# Fitting a Three-Helix Minibinder to an ABM Domain, Edit by Edit

The target is an ABM domain-containing protein, or one domain of it.

Target sequence: MPSASRPAPPYYAAIFTSRRRKQVRGKSDGYDLMSAEMANLVSSQSGFLGSESARRPDGVGITVAFFKDEASILAWRNNPDHSVAQRLGREKFYDEYELTIAKVERSYGWKWEGVEAKAKI

Starting design, the first working design: SSPREREARALQVLVDVFRDYLRVLARGDEASPEELRRAAARVARAMRAFPDRTPEELFDLVFMLVNI

In silico complex, binder last:
């Protein structure tokens, strides 16, 4: 969209599709645990351009995160944590998932705001 | 700092506490229930930086990032 947070292409997208395991989607997911606030840990990562998510009631979900370049994606990688996540994903969180990295070459959009939307050619 | 930069910093904090949560969870019965509750609480608190997102959306996002 006409957002200052995402530049014109090219940029990159990490696309996570999954089927959430029902038992993991149970209660006590974090609403009760979010009642208290504590100081945030200090750390900084440039290159993250935003994300969008949706999950159907049957557990199929899609999450897309956008990054200015491939290096910004790879900066998240940590081999011990990567392996732990894969094991827990298989054992506890998901029935299946797939992670896809794509380079965005073109992007178009429109937004109703009472003014004409801008589209890039 | 820009709103995008603030969001990116908040996301890094969330991912860092989520990694800690996964490490605790991965220890299974060797982690006490209190350790697990504390780690989950830190994740929940970091999620407050994203008031327009549900915990389920954030879980999938940060799991994806850790799984990169």
């Amino acid at each position: 969209m006409p957002s200052a947070s995402r530049p014109a292409p090219p940029y990159y997208a990490a696309i996570f599709t999954s089927r959430r395991r029902k038992q993991v989607r149970g209660k006590s997911d974090g609403y009760d645990l979010m009642s208290a606030e504590m100081a945030n840990l200090v750390s900084s990562q440039s290159g993250f351009l935003g994300s969008e998510s949706a999950r159907r009631p049957d557990g199929v979900g899609i999450t897309v995160a956008f990054f200015k370049d491939e290096a910004s994606i790879l900066a998240w990688r940590n081999n011990p944590d990567h392996s732990v996540a894969q094991r827990l994903g298989r054992e506890k969180f998901y029935d299946e998932y797939e992670l896809t990295i794509a380079k965005v070459e073109r992007s178009y959009g429109w937004k109703w705001e009472g003014v004409e939307a801008k589209a890039k050619i | 700092s820009s709103p995008r930069e603030r969001e990116a910093r908040a996301l890094q904090v969330l991912v860092d506490v989520f990694r800690d949560y996964l490490r605790v969870l991965a220890r299974g019965d060797e982690a006490s229930p209190e350790e697990l509750r504390r780690a989950a609480a830190r994740v929940a608190r970091a999620m407050r930086a994203f008031p327009d997102r549900t915990p389920e959306e954030l879980f999938d996002l940060v799991f994806m990032l850790v799984n990169i």

Structures and outcomes here are all computed, not measured: each change in binding is a structure prediction model's own judgement of that variant's interface.

## Helix 3 and the Trp76 surface

Round one makes three edits: Arg48Met in helix 2, and Phe59Ala and Met64Val in helix 3. Predicted binding is reduced, so the starting design remains the working design. In it, the binder's Phe59 lies against the target's Phe93, and Met64 against Ala14, Phe16 and Leu99; Arg48 makes only light contact. The model finds no settled placement for the variant, so its contacts can't be read. The smaller side chains at 59 and 64 probably offer too little nonpolar surface.

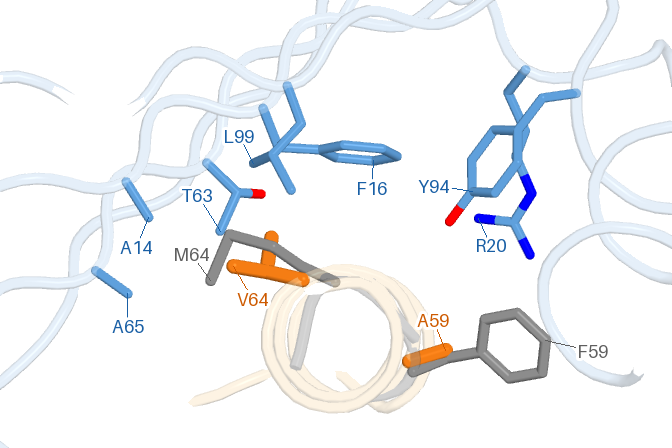
Met64Val and Phe59Ala, with the old side chains in gray, the new ones in orange and the target's residues, including Phe16, Thr63 and Leu99, in blue. Throughout, dashed lines are the polar contacts of just the one model drawn; the discussion ignores those that don't recur across predictions.

Round two pairs Val15Trp, in helix 1, with Arg53Lys, in the loop before helix 3. Predicted binding is improved, and both edits are carried forward. Val15 touches the target's Trp76; Trp15 keeps that contact and adds Asn79. Lys53 gives up a hydrogen bond to the backbone of Ser51 and a salt bridge with Glu52. The larger aromatic surface at 15 may outweigh that loss, but neither edit is tested alone.

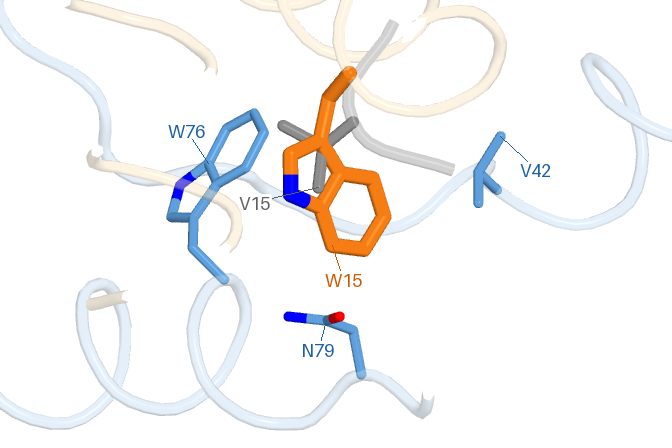
Val15Trp beside the target's Val42, Trp76 and Asn79.

## Helix 2 and the loop it faces

Round three edits Ala26Asp, at the end of helix 1, and Ala44His and Arg45Trp, in helix 2. Predicted binding is essentially unchanged, and the working design stays as it was. Asp26 gains a salt bridge with the target's Arg87 and rests on Val84. Trp45 reaches Leu33 and Ala36, where Arg45 had no steady partner, while His44 only grazes Asp29. The contacts don't show why these additions bring no net gain.

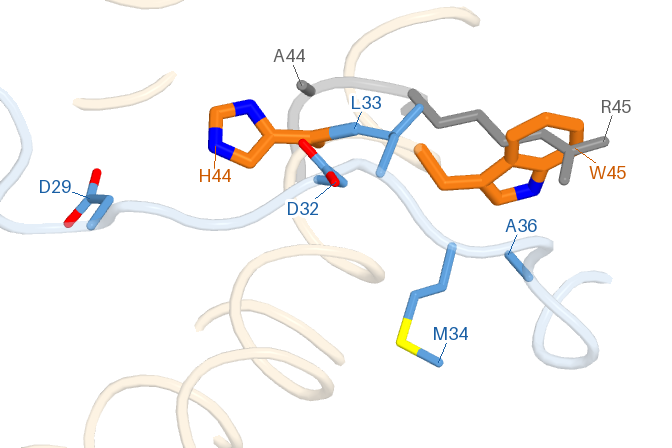
Arg45Trp and Ala44His near the target's Asp29, Asp32, Leu33, Met34 and Ala36.

Round four brings Arg45Lys in helix 2, with Asp60Lys and Leu65Met in helix 3. The edits are predicted to destabilize the complex strongly, and none is kept. In the working design, Asp60 forms a salt bridge with the target's Arg55 and a hydrogen bond to Tyr94, while Leu65 rests on Phe67 and Trp76. The variant has no settled placement. A likely contributor is charge: lysine at 60 would set positive against positive at Arg55.

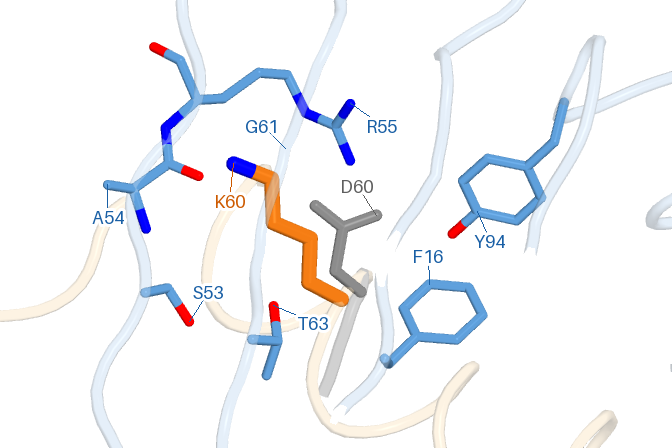
Asp60Lys, with the variant laid onto the earlier design's pose, near the target's Phe16, Arg55 and Tyr94.

Round five combines Asp16Ala in helix 1, Ala44His and Arg45Trp in helix 2, and Ile68Leu at the C-terminal end. The predicted effect is positive, and all four edits join the working design. His44 now hydrogen-bonds to the backbone of the target's Lys27 and lies against Ser28 and Tyr31; Trp45 covers Ser35 and Met38. Leu68 keeps most of its nonpolar neighbors, and its backbone bonds to Arg77. The new helix 2 contacts may help, yet the same pair at 44 and 45 brought no gain in round three, so the credit stays shared.

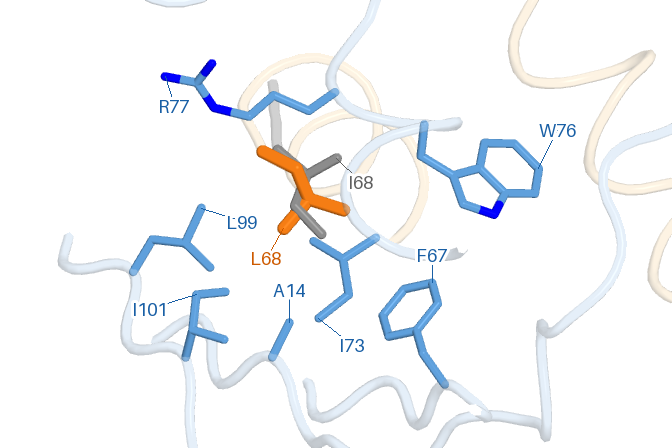
Ile68Leu among the target's Phe67, Ile73, Trp76, Arg77 and Leu99.

## Helix 1 and its charged edge

Round six makes two edits in helix 1: Arg19Leu and Leu25Lys. Predicted binding is greatly reduced, and the working design stands. Arg19 had a salt bridge with the target's Asp81; Leu19 keeps only the neighboring Asn79. Leu25 had rested on Leu88, Lys92 and Phe93, whereas Lys25 just brushes Lys92. The two edits probably misplace polarity, removing a charge beside Asp81 and adding one at a nonpolar patch.

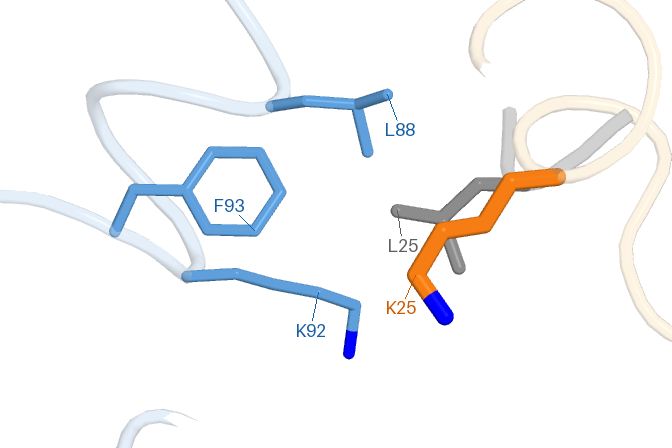
Leu25Lys beside the target's Leu88, Lys92 and Phe93.

Round seven edits Gln12Ala in helix 1, Ala41Glu in helix 2 and Glu56Asp in helix 3. Together they are predicted to stabilize the complex, and they are carried forward. Ala12 trades the target's Gln45 for Val42. Glu41 spreads over Ser28, Asp29 and Gly30, where Ala41 made slight contact. Asp56 exchanges a salt bridge with Arg55 for one with Arg20, where its backbone also hydrogen-bonds. Which edit matters most is not resolved.

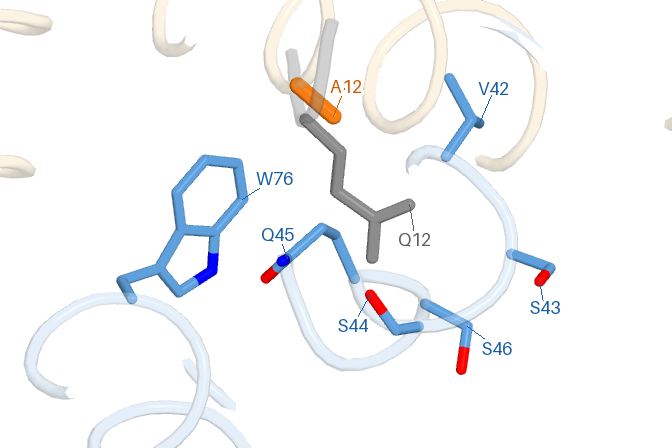
Gln12Ala near the target's Val42, Gln45 and Trp76.

Round eight edits Ala26Asp in helix 1, His44Thr in helix 2 and Asn67Thr in helix 3. Predicted binding is improved again, and the three edits enter the working design. Asp26 makes its salt bridge with the target's Arg87, and Thr44 hydrogen-bonds to the backbone of Ser28. Thr67 keeps its backbone bond to His82 while gaining contact with Ala85 and Gln86. The opposite charges at 26 and 87 may contribute, though Ala26Asp was also part of the neutral third round.

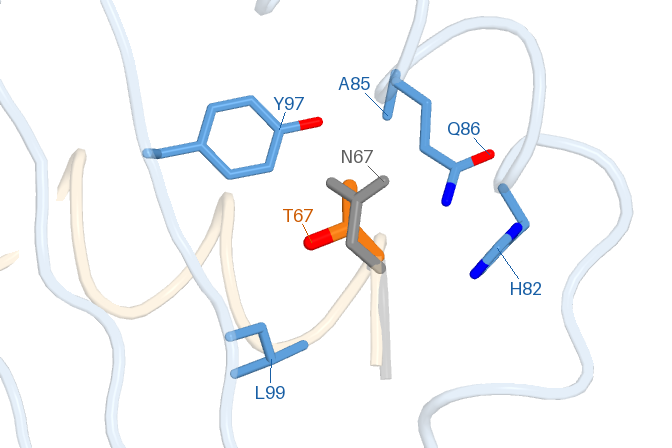
Asn67Thr near the target's His82, Ala85 and Gln86.

Round nine returns to helix 1 with Trp15Phe, Arg19Lys and Arg23Asn. Predicted binding is reduced, and the working design is retained. Phe15 still touches the target's Trp76 and Asn79. Lys19 loses the salt bridge with Asp81, and Asn23 replaces another with a hydrogen bond to the same residue. Weaker charge pairing at Asp81 is a reasonable explanation, but the smaller aromatic ring system at 15 could also count.

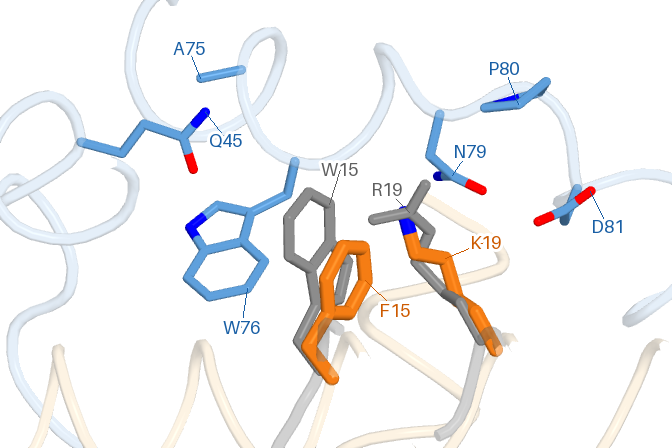
Trp15Phe and Arg19Lys near the target's Trp76, Asn79 and Asp81.

## The aromatic pocket around Phe63

Round ten joins Arg19Lys and Tyr21Glu, in helix 1, to Phe63Trp, in helix 3. The predicted effect is strongly negative, and the working design does not change. Phe63 sits among the target's Phe16, Ala85, Gly89, Phe93, Tyr94 and Tyr97; Tyr21 has no steady partner. No settled placement emerges for the variant. Tryptophan may simply be too large for this enclosed site, though Arg19Lys also puts the Asp81 salt bridge at risk.

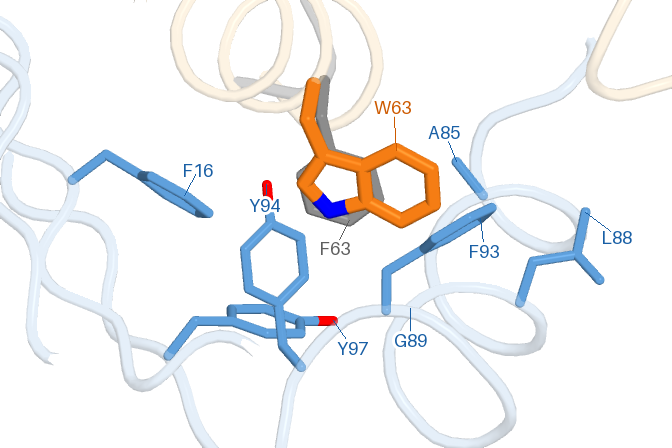
Phe63Trp among the target's Phe16, Ala85, Gly89, Phe93, Tyr94 and Tyr97.

Round eleven makes two edits in helix 3, Phe59Tyr and Thr67Ser. They are predicted to destabilize the complex by a large margin, and neither is kept. Tyr59 holds on to the target's Arg20 and Phe93 and even reaches Arg25. Ser67 loses contact with Ala85, and its backbone bond moves from His82 to Gln86. Serine lacks threonine's methyl group, which may cost some nonpolar contact, but this seems too little to explain so large a drop.

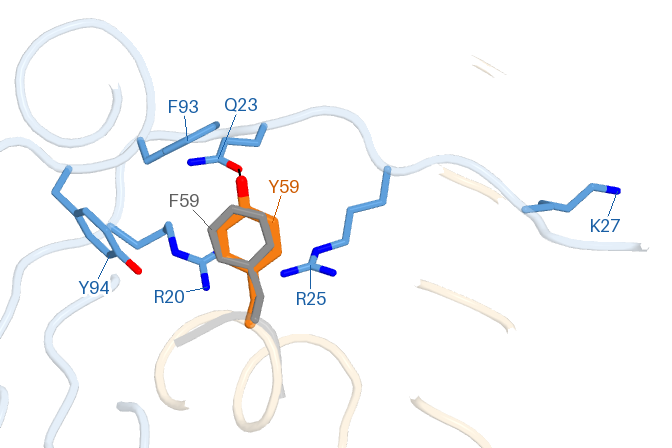
Phe59Tyr near the target's Arg20, Arg25 and Phe93.

Round twelve edits Arg23Val in helix 1, Glu41Ser in helix 2 and Asp56Glu in helix 3. Predicted binding is reduced, leaving the working design in place. Val23 cannot form the salt bridge Arg23 made with the target's Asp81. Glu56 loses Asp56's salt bridges with Arg20 and Arg25. Ser41, by contrast, gains a hydrogen bond to the backbone of Asp29. The lost charge pairs at 23 and 56 probably outweigh that gain.

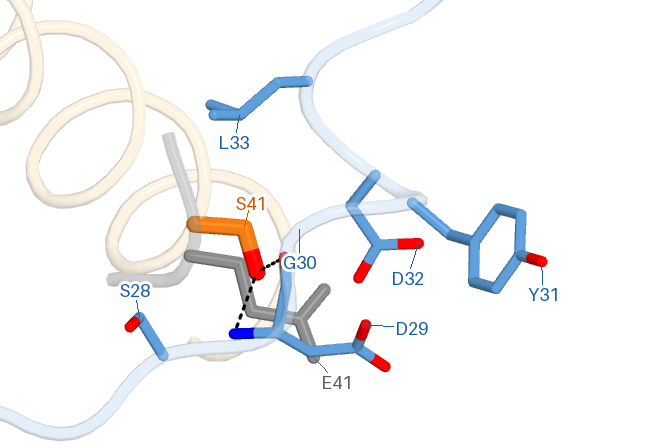
Glu41Ser by the target's Ser28, Asp29 and Gly30.

Round thirteen edits Glu7Asp and Leu11Pro in helix 1, Thr44Asn in helix 2 and Phe63Tyr in helix 3. Predicted binding falls sharply, and the working design is unchanged. The whole pose shifts. Pro11 loses the target's Trp76, and Asn44 loses its loop contacts. Tyr63 keeps every neighbor of Phe63 and adds a hydrogen bond to the backbone of Ala85. Proline's poor fit within a helix is a likely contributor, but the four effects cannot be separated.

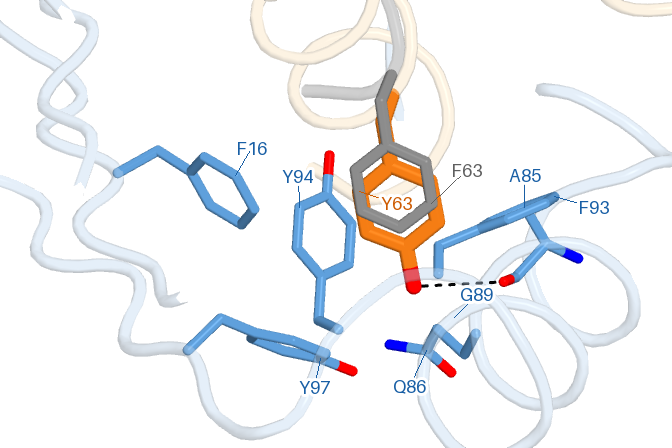
Phe63Tyr among the target's Phe16, Ala85, Gly89, Phe93, Tyr94 and Tyr97.

## The loop edge and the nonpolar core

Round fourteen edits Val17His in helix 1, with Ala40Glu and Thr44His in helix 2. Predicted binding is improved, and the edits are carried forward. The contacts give little reason: His17 and His44 touch the target lightly, Glu40 has no steady partner, and Thr44's hydrogen bond to the backbone of Ser28 disappears. Elsewhere, Ala12 gains Trp76 and Glu57 gains Arg55, so the benefit may be indirect.

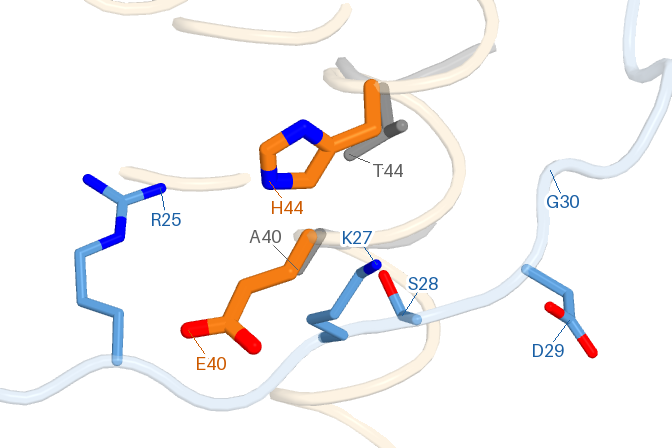
Thr44His and Ala40Glu near the target's Arg25, Lys27, Ser28 and Asp29.

Round fifteen edits Leu11Arg and Leu22Phe in helix 1, and Glu57His and Phe59Leu in helix 3. The predicted effect is strongly negative, and the working design holds. Leu11 rests on the target's Phe48 and Trp76, Leu22 on Ala85, Leu88 and Phe93, and Phe59 on Arg20, Phe93 and Tyr94. The variant has no settled placement. A charged arginine in Leu11's nonpolar surroundings is one plausible cause among four edits.

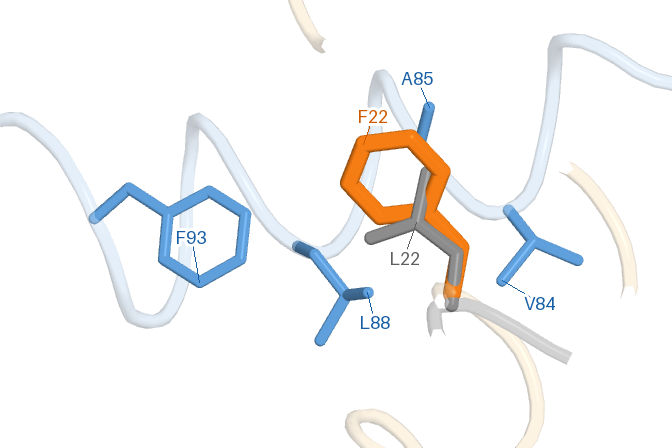
Leu22Phe among the target's Val84, Ala85, Leu88 and Phe93.

Round sixteen pairs Leu11Ala, in helix 1, with Phe63Met, in helix 3. Predicted binding is reduced, so the working design remains. Ala11 keeps the target's Phe48 but loses Trp76. Met63 keeps Phe93 and Tyr94 but leaves Phe16, Ala85, Gly89 and Tyr97. Lost nonpolar contact at both positions is the likely reason.

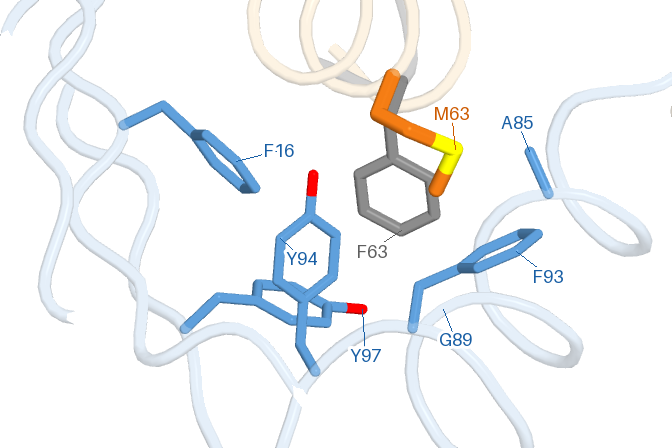
Phe63Met among the target's Phe16, Ala85, Gly89, Phe93, Tyr94 and Tyr97.

Round seventeen edits Leu25Ala in helix 1, Glu41Tyr in helix 2 and Asp60Tyr in helix 3. Predicted binding is greatly reduced, and nothing is carried forward. Ala25 barely reaches the target's Leu88. Tyr41 finds Tyr31 and Leu33. Tyr60 still lies against Phe16, Arg20, Arg55 and Tyr94, but without Asp60's salt bridges to the two arginines. That lost charge pairing probably matters, alongside the smaller side chain at 25.

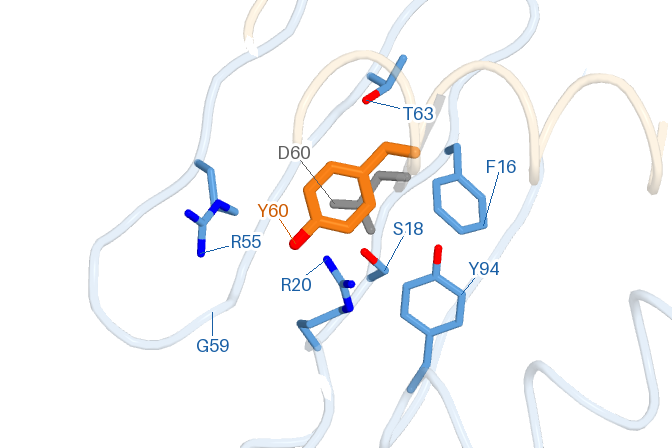
Asp60Tyr near the target's Phe16, Arg20, Arg55 and Tyr94.

The overall best is the working design from round fourteen, with predicted binding far better than the starting design's.

Final design: SSPREREARALAVLWAHFRDYLRVLDRGDEASPEELRRAEERVHWAMRAFPDKTPDELFDLVFMLVTL

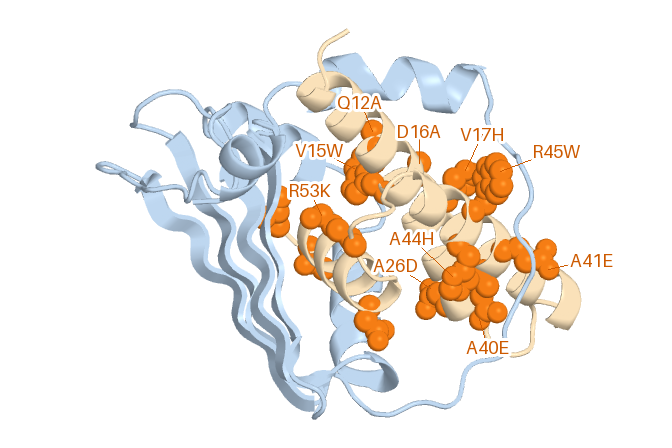
The whole final complex, with the target in pale blue, the binder in pale orange and the side chains that differ from the start as orange spheres.

## What this target wants from a binder

The predictions favor a nonpolar core. Leu11 covers the target's Phe48 and Trp76, Leu22 and Leu25 meet the patch around Leu88 and Phe93, and Phe63 fills the aromatic pocket. At 63, tryptophan, tyrosine and methionine all appear in weaker variants; at 59, so do alanine, tyrosine and leucine. Keeping phenylalanine at both is the safer choice. Trp15 suits the surface formed by Trp76 and Asn79.

Around that core, charge should match charge. Arg19 and Arg23 face the target's Asp81, while Asp56 and Asp60 face its arginines, Arg20 and Arg55. Every variant that changes these four residues in the working design fares worse, except the one that introduces Asp56. Asp26 pairs with Arg87, with one neutral and one favorable result.

Helix 2 is harder to read. Trp45 and Glu41 belong to the best design, but position 44 accepts histidine or threonine in improved variants, and its contacts keep changing.

The predictions advise against lysine or arginine in the nonpolar core, proline within helix 1, and loss of the acid at 60. Because edits always came in groups, these are preferences to test one at a time, not settled rules.